Binder design against a bacterial DUF6985 domain-containing protein

The target is a bacterial DUF6985 domain-containing protein.

Target sequence: MKLIKNIENGEFGIEGEVFFREFEKYIGLSIEGDNIEFAQKCAEYLNALPEDLFESLCEASIRYCNSFLSAIGEPAKSFEKSSDVIGLIYPSILLVPYPEKENEPVIHMELNCEWEPEHGMEWLIRGNKVLYVGAFNGEDPWSDFSKKEEWNYA

Starting minibinder sequence: LEELLELQREIFDYIRYLKLKLVFAKYALRRVGENEEIKDEIRETIEELEIQYEMFYINAIKIRIAQALAAQ

Modelled complex:
Amino acid sequence: MKLIKNIENGEFGIEGEVFFREFEKYIGLSIEGDNIEFAQKCAEYLNALPEDLFESLCEASIRYCNSFLSAIGEPAKSFEKSSDVIGLIYPSILLVPYPEKENEPVIHMELNCEWEPEHGMEWLIRGNKVLYVGAFNGEDPWSDFSKKEEWNYA
Amino acid sequence: LEELLELQREIFDYIRYLKLKLVFAKYALRRVGENEEIKDEIRETIEELEIQYEMFYINAIKIRIAQALAAQ
């Protein structure tokens, strides 16, 4: 199975589609410049996420969901298991930056979600750590997330 | 109702486009070395995109309200 397909030139660099195993479908792919080899490493990382890392993503996504619901006066949602939240999440585009370190792939993702359809959601994962989960901000995948901000639900 | 659904789709498509432009502008800001004039130009572009992003977010909310009223 090809993880990346339908590669073509686009406005911001190279675009295409990438497989996301946990959602069993292809999503959008946008690559800064033309580094398809790094994009392939990021695609492999996306499709080989450890189970506990994906659970952490789901748990953080639930925290974002319930923080937003609380802010608008709605009751919290509960889930039997954290991965049940994926039914409310719609991955849209994997964004591939120019690499800072040649062998450190990153997952930078723009997503739609049912609880906040306009701002949506953003994920950042690097170094087997969930670095950012929250409303889309255009976060920098190579910054220092050790000082977690209040809008970062990671 | 059909016109509102088409307008909503256009607004969400443009919001997605603004998100992409914003991300790639911020990627470019990281790659620029010590040229402060180029950095300042990219920062101004990012600020303009953030303003446009919030403006289209407000428009998307307006469309959602209009749809809710039409359904009454």
């Amino acid at each position: 199975m090809k993880l990346i397909k339908n590669i073509e030139n686009g406005e911001f660099g190279i675009e295409g589609e990438v497989f996301f195993r946990e959602f069993e479908k292809y999503i959008g792919l946008s690559i800064e410049g033309d580094n398809i080899e790094f994009a392939q490493k990021c695609a492999e990382y996306l499709n080989a996420l450890p189970e506990d890392l994906f659970e952490s993503l789901c748990e953080a996504s639930i925290r974002y969901c319930n923080s937003f619901l609380s802010a608008i006066g709605e009751p919290a949602k509960s889930f039997e298991k954290s991965s049940d939240v994926i039914g409310l999440i719609y991955p849209s585009i994997l964004l591939v930056p120019y690499p800072e370190k040649e062998n450190e792939p990153v997952i930078h993702m723009e997503l739609n979600c049912e609880w906040e359809p306009e701002h949506g959601m953003e994920w950042l994962i690097r170094g087997n750590k969930v670095l950012y989960v929250g409303a889309f901000n255009g976060e920098d995948p190579w910054s220092d997330f050790s000082k977690k901000e209040e809008w970062n639900y990671a | 109702l059909e016109e509102l659904l088409e307008l909503q789709r256009e607004i969400f498509d443009y919001i997605r486009y603004l998100k992409l432009k914003l991300v790639f502008a911020k990627y470019a800001l990281r790659r620029v070395g010590e040229n402060e004039e180029i950095k300042d130009e990219i920062r101004e572009t990012i600020e303009e995109l953030e303003i446009q992003y919030e403006m289209f977010y407000i428009n998307a909310i307006k469309i959602r309200i209009a749809q809710a009223l039409a359904a009454q």

All structures and effects described here are computed predictions about the interface, not measurements.

In our computational screen, trial 1, combining p.Tyr17Val, p.Lys19Met and p.Arg31Lys in the binder, is predicted to weaken binding greatly. Binder residue 17 loses its hydrogen bond to target Glu11, while residues 19 and 31 lose salt bridges to target Glu110 and Glu32. Leaving these acidic groups without partners probably explains the cost. The starting design remains the incumbent.

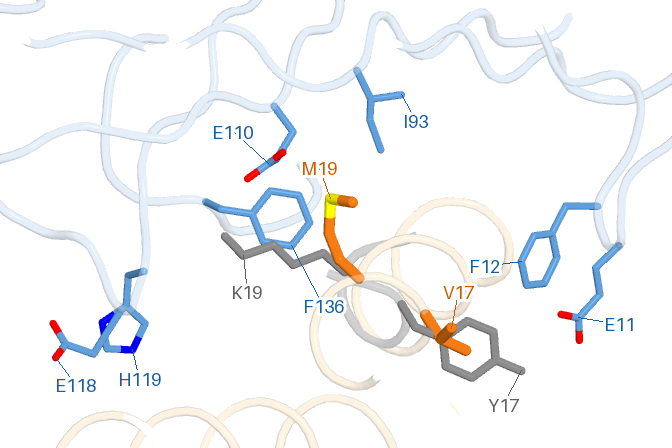
Changes p.Lys19Met and p.Tyr17Val near target Glu110 and Glu11, with old side chains gray, new ones orange and target residues blue. Throughout, dashed lines are the polar contacts of just the one model drawn; the text counts only contacts that most of the models share.

Our model estimates that p.Phe24His with p.Tyr27Arg, trial 2, diminishes binding. Binder His24 hydrogen-bonds to target Ser30 but gives up Ile31 and Leu95. Binder Arg27 forms a salt bridge with target Glu32 but leaves Pro141. The new polar contacts apparently cannot replace the lost aromatic packing.

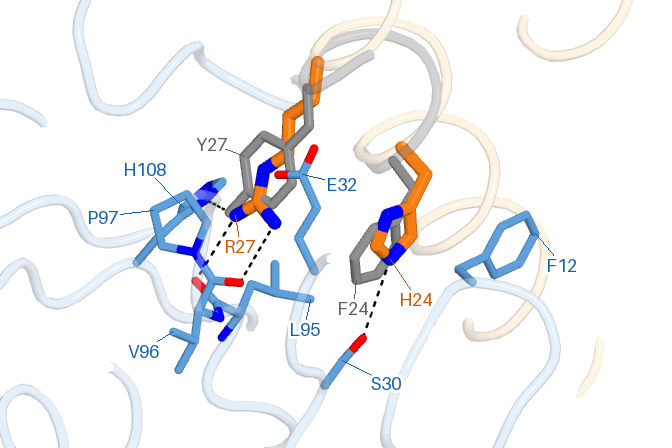
Changes p.Tyr27Arg and p.Phe24His near target Ser30, Glu32 and Leu95.

For binding to the target, trial 3, with p.Arg9Lys, p.Phe12Tyr and p.Ile61Val, is predicted to be beneficial. Binder Tyr12 uses its added hydroxyl group to reach a hydrogen bond with target Glu118, and binder Val61 rests against that same glutamate, which isoleucine only grazed. Binder residue 9 makes no lasting contact either way. Better engagement of this target loop may explain the gain, though no change is isolated. All three carry forward in the new incumbent.

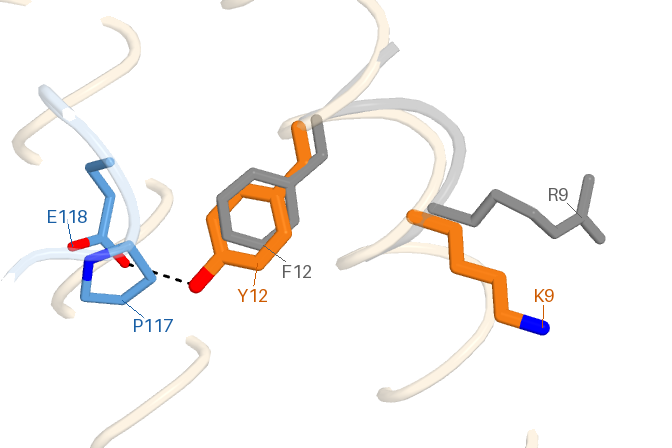
Changes p.Phe12Tyr and p.Arg9Lys, with target Pro117 and Glu118.

In trial 4, our screen predicts that p.Arg31Gln with p.Tyr53Ala weakens binding. Neutral Gln31 on the binder still touches target Tyr98 but cannot form the salt bridge to Glu32. On the binder's second helix, Ala53 is too short to reach target His119 and Phe136 as tyrosine did. Either loss could matter.

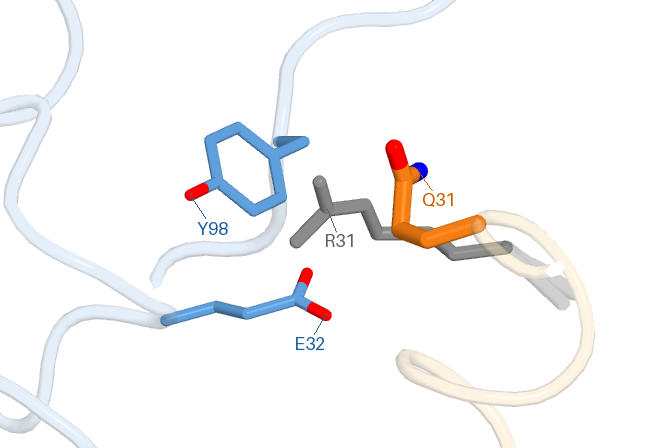
Change p.Arg31Gln beside target Glu32 and Tyr98.

Our model estimates that trial 5, comprising p.Tyr12Trp, p.Tyr27Arg and p.Ala60Lys, sharply diminishes binding. The binder cannot be placed reliably, so there are no new contacts to interpret. In the incumbent, binder residues 12 and 60 both touch target Glu118, making crowding by larger side chains one possibility.

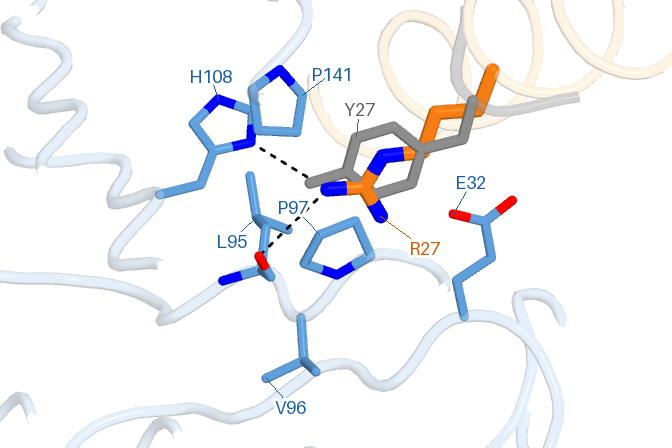
Change p.Tyr27Arg, with target Glu32, Pro97, His108 and Pro141.

For predicted binding, p.Arg16Glu with p.Lys21Met in trial 6 is essentially inconsequential. Binder Met21 lies against target Phe12 as lysine did. Binder Glu16 gives up contacts with target Ser92 and Ile93 and brings a negative charge near Glu110. That looks unfavorable, so the contacts do not explain the tie. The incumbent stays.

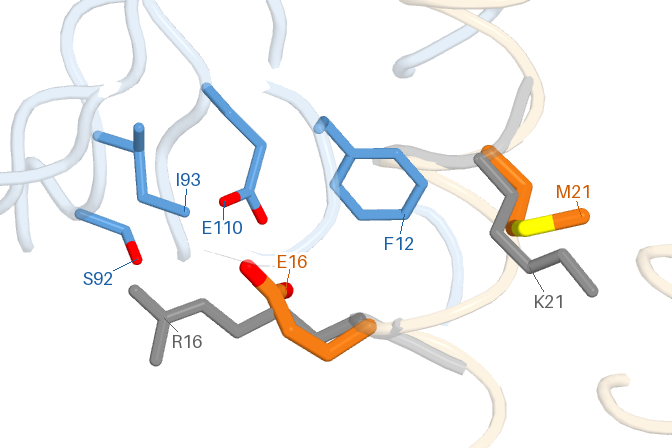
Changes p.Arg16Glu and p.Lys21Met near target Phe12, Ser92 and Glu110.

In our screen, trial 7, pairing p.Ile15Arg with p.Tyr27Asn, is predicted to weaken binding greatly. Binder Arg15 gains a salt bridge to target Glu118, while binder Tyr12 loses its hold there. Binder Asn27 hydrogen-bonds to target Glu32 but no longer reaches Pro97, His108 or Pro141. A small amide seems a poor substitute for a ring spanning that surface.

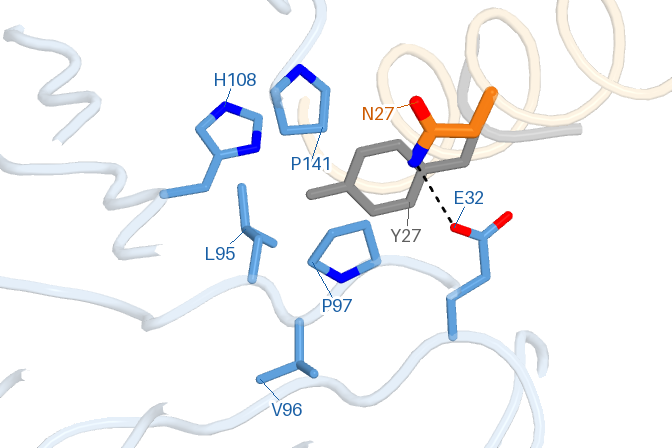
Change p.Tyr27Asn among target Glu32, Pro97, His108 and Pro141.

Our model estimates that p.Phe24Tyr with p.Gln52Met, trial 8, boosts binding. Binder Tyr24 keeps most of the old ring's packing, apart from target Leu95, and adds hydrogen bonds to the target's Ser30 side chain and the backbone of Ser30, Ile31 and Glu32. This is the likelier source of the gain, since binder residue 52 has no stable target contact before or after. Binder Tyr12 also switches from target Glu118 to Asn112. Both changes enter the incumbent.

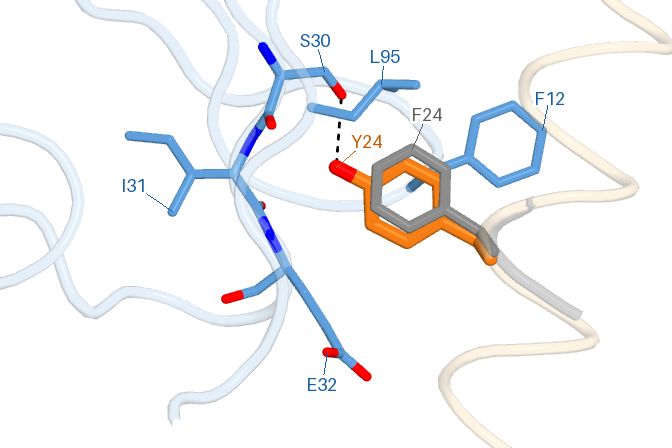
Change p.Phe24Tyr beside target Phe12, Ser30, Ile31 and Glu32.

For binding to the target, p.Leu5Lys with p.Ile15Leu in trial 9 is predicted to be harmful. Binder residue 5 stays off the interface, while Leu15 newly touches target Glu118. Binder Tyr12 returns from target Asn112 to Glu118, and binder Tyr24 loses its bond to the target's Glu32 backbone, so the cost may be indirect.

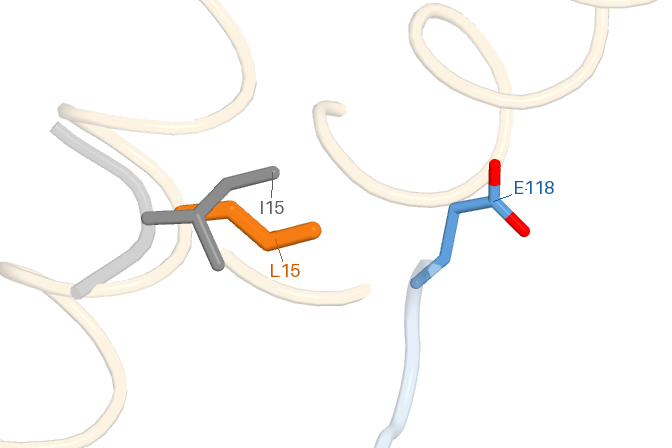
Change p.Ile15Leu beside target Glu118.

In trial 10, our screen predicts that p.Lys26Tyr with p.Tyr27Lys weakens binding severely. Binder Tyr26 touches target Asn137 and Gly138 without lysine's hydrogen bonds to their backbone. Binder Lys27 pairs with target Glu32 but abandons Pro97, His108 and Pro141. The binder also shifts, suggesting that the original pair helps to seat its first helix.

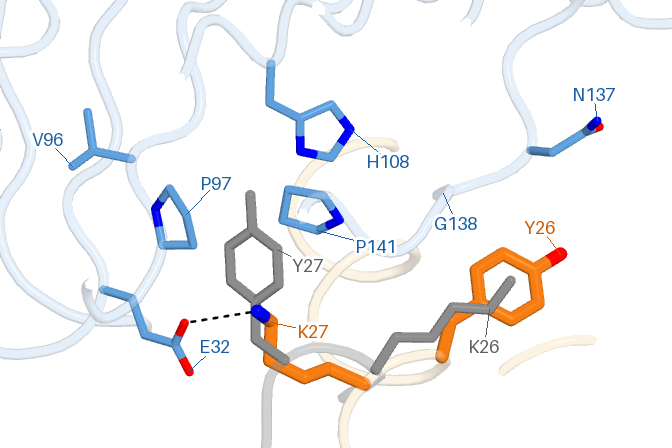
Changes p.Tyr27Lys and p.Lys26Tyr near target Glu32, His108, Asn137 and Gly138.

Our model estimates that p.Tyr27Arg with p.Tyr53Phe, trial 11, greatly diminishes binding. Binder Arg27 bonds to target Glu32, His108 and the backbone of Leu95 and Val96, but loses Pro141. Binder Phe53 keeps target His119 and loses Glu118. As in trial 2, extra polar bonds seem not to compensate for removing the ring at binder position 27.

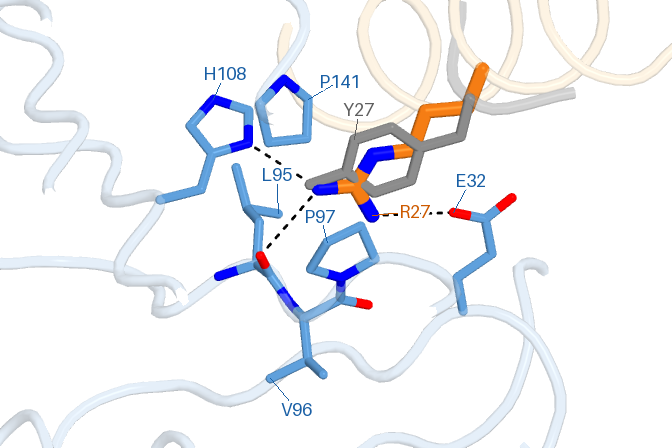
Change p.Tyr27Arg near target Glu32, Leu95, Val96 and His108.

For predicted binding, trial 12, with p.Lys19His, p.Tyr27Trp and p.Arg30His, is very harmful. The binder's histidines, probably neutral, hydrogen-bond to target Glu110 and Asp140, but the salt bridges to those residues and Glu100 disappear. Binder Trp27 loses target His108 and Pro141, hinting that aromatic character alone is insufficient there.

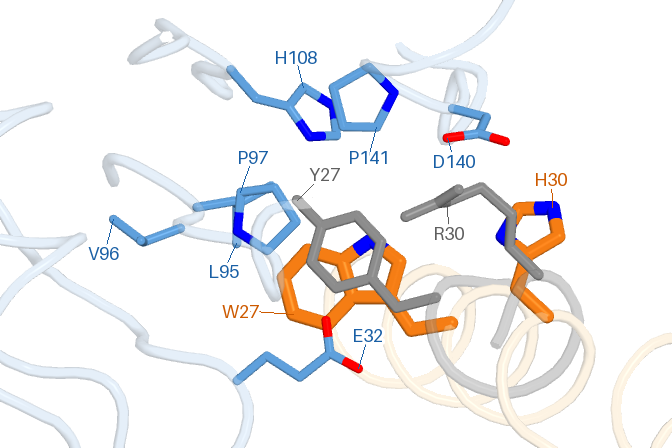
Changes p.Tyr27Trp and p.Arg30His near target Pro97, His108 and Asp140.

In our screen, trial 13, combining p.Arg16Glu, p.Leu22Tyr and p.Arg31Tyr, is predicted to weaken binding greatly. Binder Tyr22 gains packing against target Phe136 and Gly138. However, binder Glu16 again approaches target Glu110, and binder Tyr31 leaves target Tyr98 and trades the Glu32 salt bridge for a hydrogen bond. Given trial 6, the change at binder position 16 may not be the main cause.

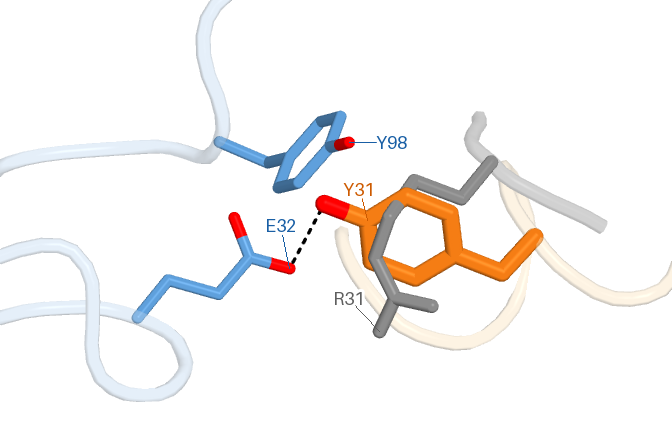
Change p.Arg31Tyr beside target Glu32 and Tyr98.

Our model estimates that p.Lys19Arg with p.Leu20Phe, trial 14, diminishes binding. Binder Arg19 preserves the salt bridge to target Glu110, and binder Phe20 adds target Leu95 to leucine's contacts with Phe12 and Ile93. These contacts do not explain the decline. The added bulk may disturb neighbors, since binder Tyr12 and Arg16 lose hydrogen bonds to target Asn112 and Ser92.

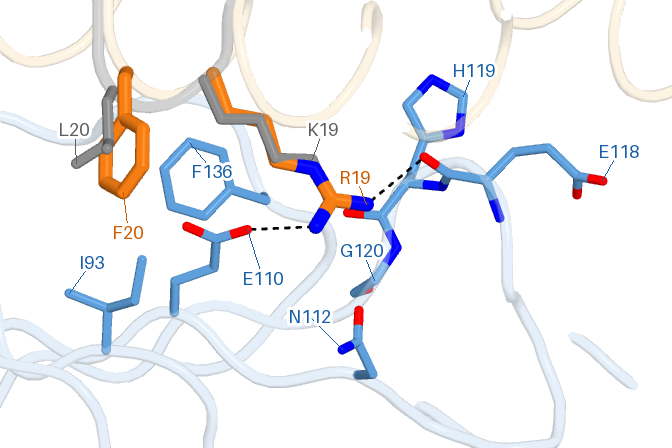
Changes p.Lys19Arg and p.Leu20Phe near target Ile93, Glu110 and Phe136.

For binding to the target, p.Lys21Leu with p.Arg31Gln in trial 15 is predicted to be very harmful. Binder Leu21 retains contact with target Phe12, whereas binder Gln31 loses target Tyr98 and replaces the Glu32 salt bridge with a hydrogen bond. Both changes remove positive charge facing an acidic surface, a plausible reason for the drop.

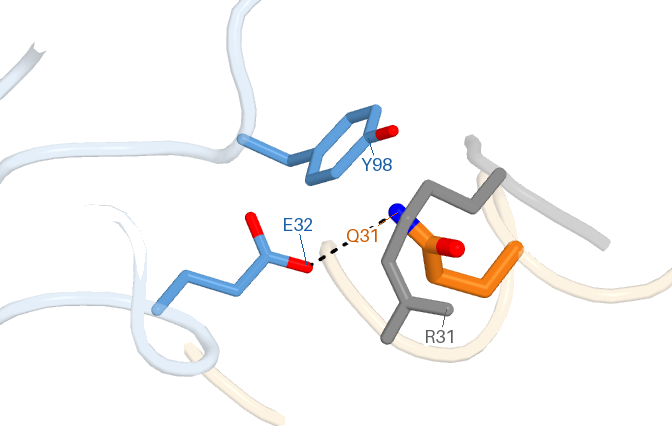
Change p.Arg31Gln, with target Glu32 and Tyr98.

In trial 16, our screen predicts that p.Tyr53Leu with p.Tyr57Lys weakens binding. Binder Leu53 loses tyrosine's contacts with target Glu118 and His119. Binder Lys57 touches both, but forms no salt bridge. Broad rings on the second helix may cover this target loop better.

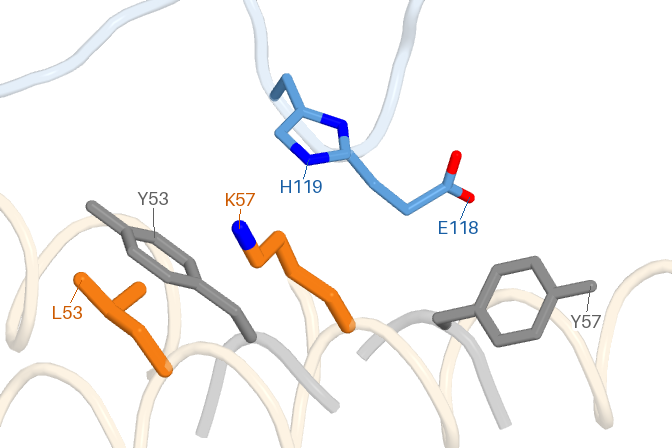
Changes p.Tyr57Lys and p.Tyr53Leu near target Glu118 and His119, with the old binder overlaid on the new pose.

Our model estimates that trial 17, with p.Tyr17Lys, p.Tyr24Leu and p.Tyr27Met, sharply diminishes binding. No dependable bound arrangement emerges. In the incumbent, each of these tyrosines both packs and hydrogen-bonds, so removing them together plausibly leaves the first helix poorly anchored.

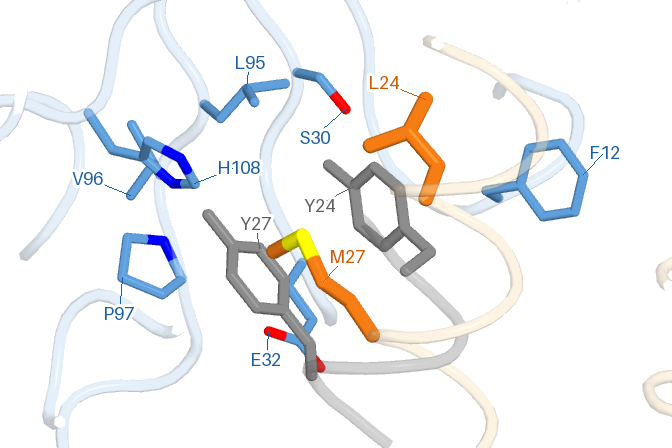
Changes p.Tyr24Leu and p.Tyr27Met, with target Ser30, Glu32 and His108.

For predicted binding, p.Lys19Arg with p.Leu20Lys in trial 18 is very harmful. Binder Arg19 makes the same contacts as in trial 14. Binder Lys20 gains a salt bridge to target Glu15 but loses Ile93. The steeper fall than with phenylalanine suggests that binder position 20 needs a hydrophobic side chain.

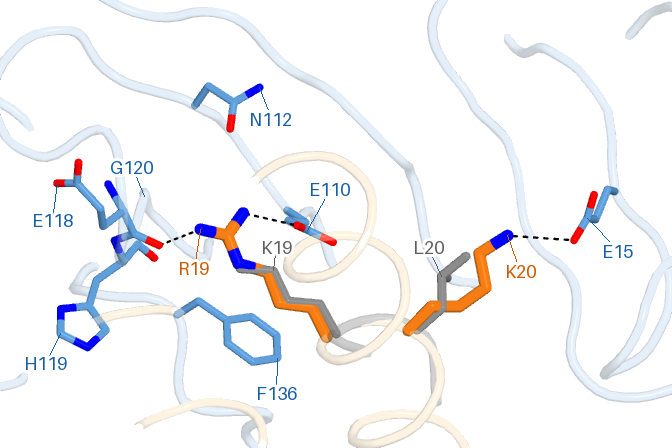
Changes p.Lys19Arg and p.Leu20Lys near target Glu15, Glu110 and Phe136.

In our screen, trial 19, pairing p.Arg16Ile with p.Val23Phe, is predicted to weaken binding greatly, and the binder's placement becomes uncertain. The incumbent's Val23 sits among target Leu95, His108 and Phe136, where phenylalanine may not fit. Isoleucine also cannot reproduce the hydrogen bonds from binder Arg16 to target Ser92.

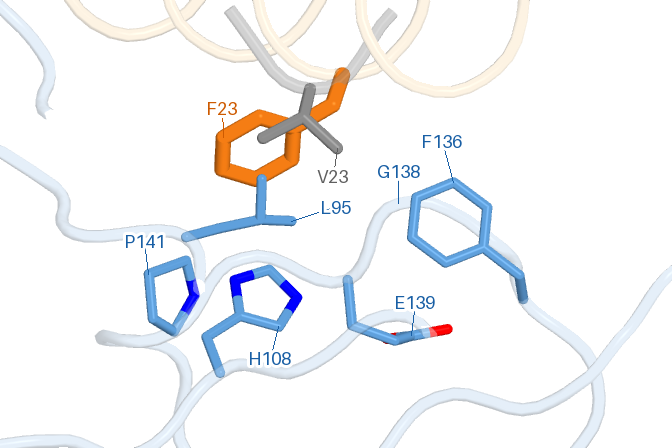
Change p.Val23Phe, with target Leu95, His108 and Phe136.

The best design overall is the incumbent from trial 8, carrying p.Arg9Lys, p.Phe12Tyr, p.Phe24Tyr, p.Gln52Met and p.Ile61Val. It is predicted to bind better than the start, with a confidently modelled interface.

Final sequence: LEELLELQKEIYDYIRYLKLKLVYAKYALRRVGENEEIKDEIRETIEELEIMYEMFYINAVKIRIAQALAAQ

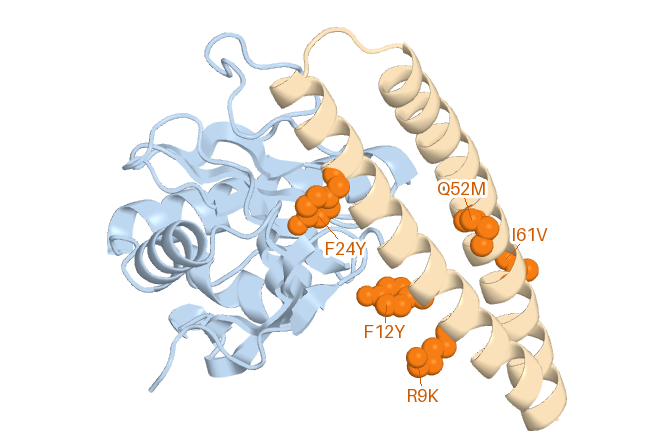
The final complex, with the target pale blue, the binder pale orange and side chains that differ from the start as orange spheres.

The predictions favor an interface carried mainly by the binder's first helix. Its Tyr24 and Tyr27 combine ring packing with hydrogen bonds, the former to target Ser30 through Glu32 and the latter to target His108. Modest hydrophobic side chains, binder Leu20 and Val23, cover target Phe12, Ile93, Leu95 and Phe136. Positive charges surround them: binder Lys19 meets target Glu110, binder Arg30 meets target Glu100 and Asp140, and binder Arg31 meets target Glu32. The favored design also has Tyr12, Tyr17 and Lys26 making hydrogen bonds, and Tyr53 and Tyr57 covering the target loop around Glu118.

Because the changes come in groups, single-position preferences remain inferences. On that footing, the predictions favor keeping the binder's Tyr27 and Arg31, conserving its salt bridges and second-helix rings, and avoiding charge at position 20 or bulk at 23. A new salt bridge is not expected to help when it comes at the expense of existing packing.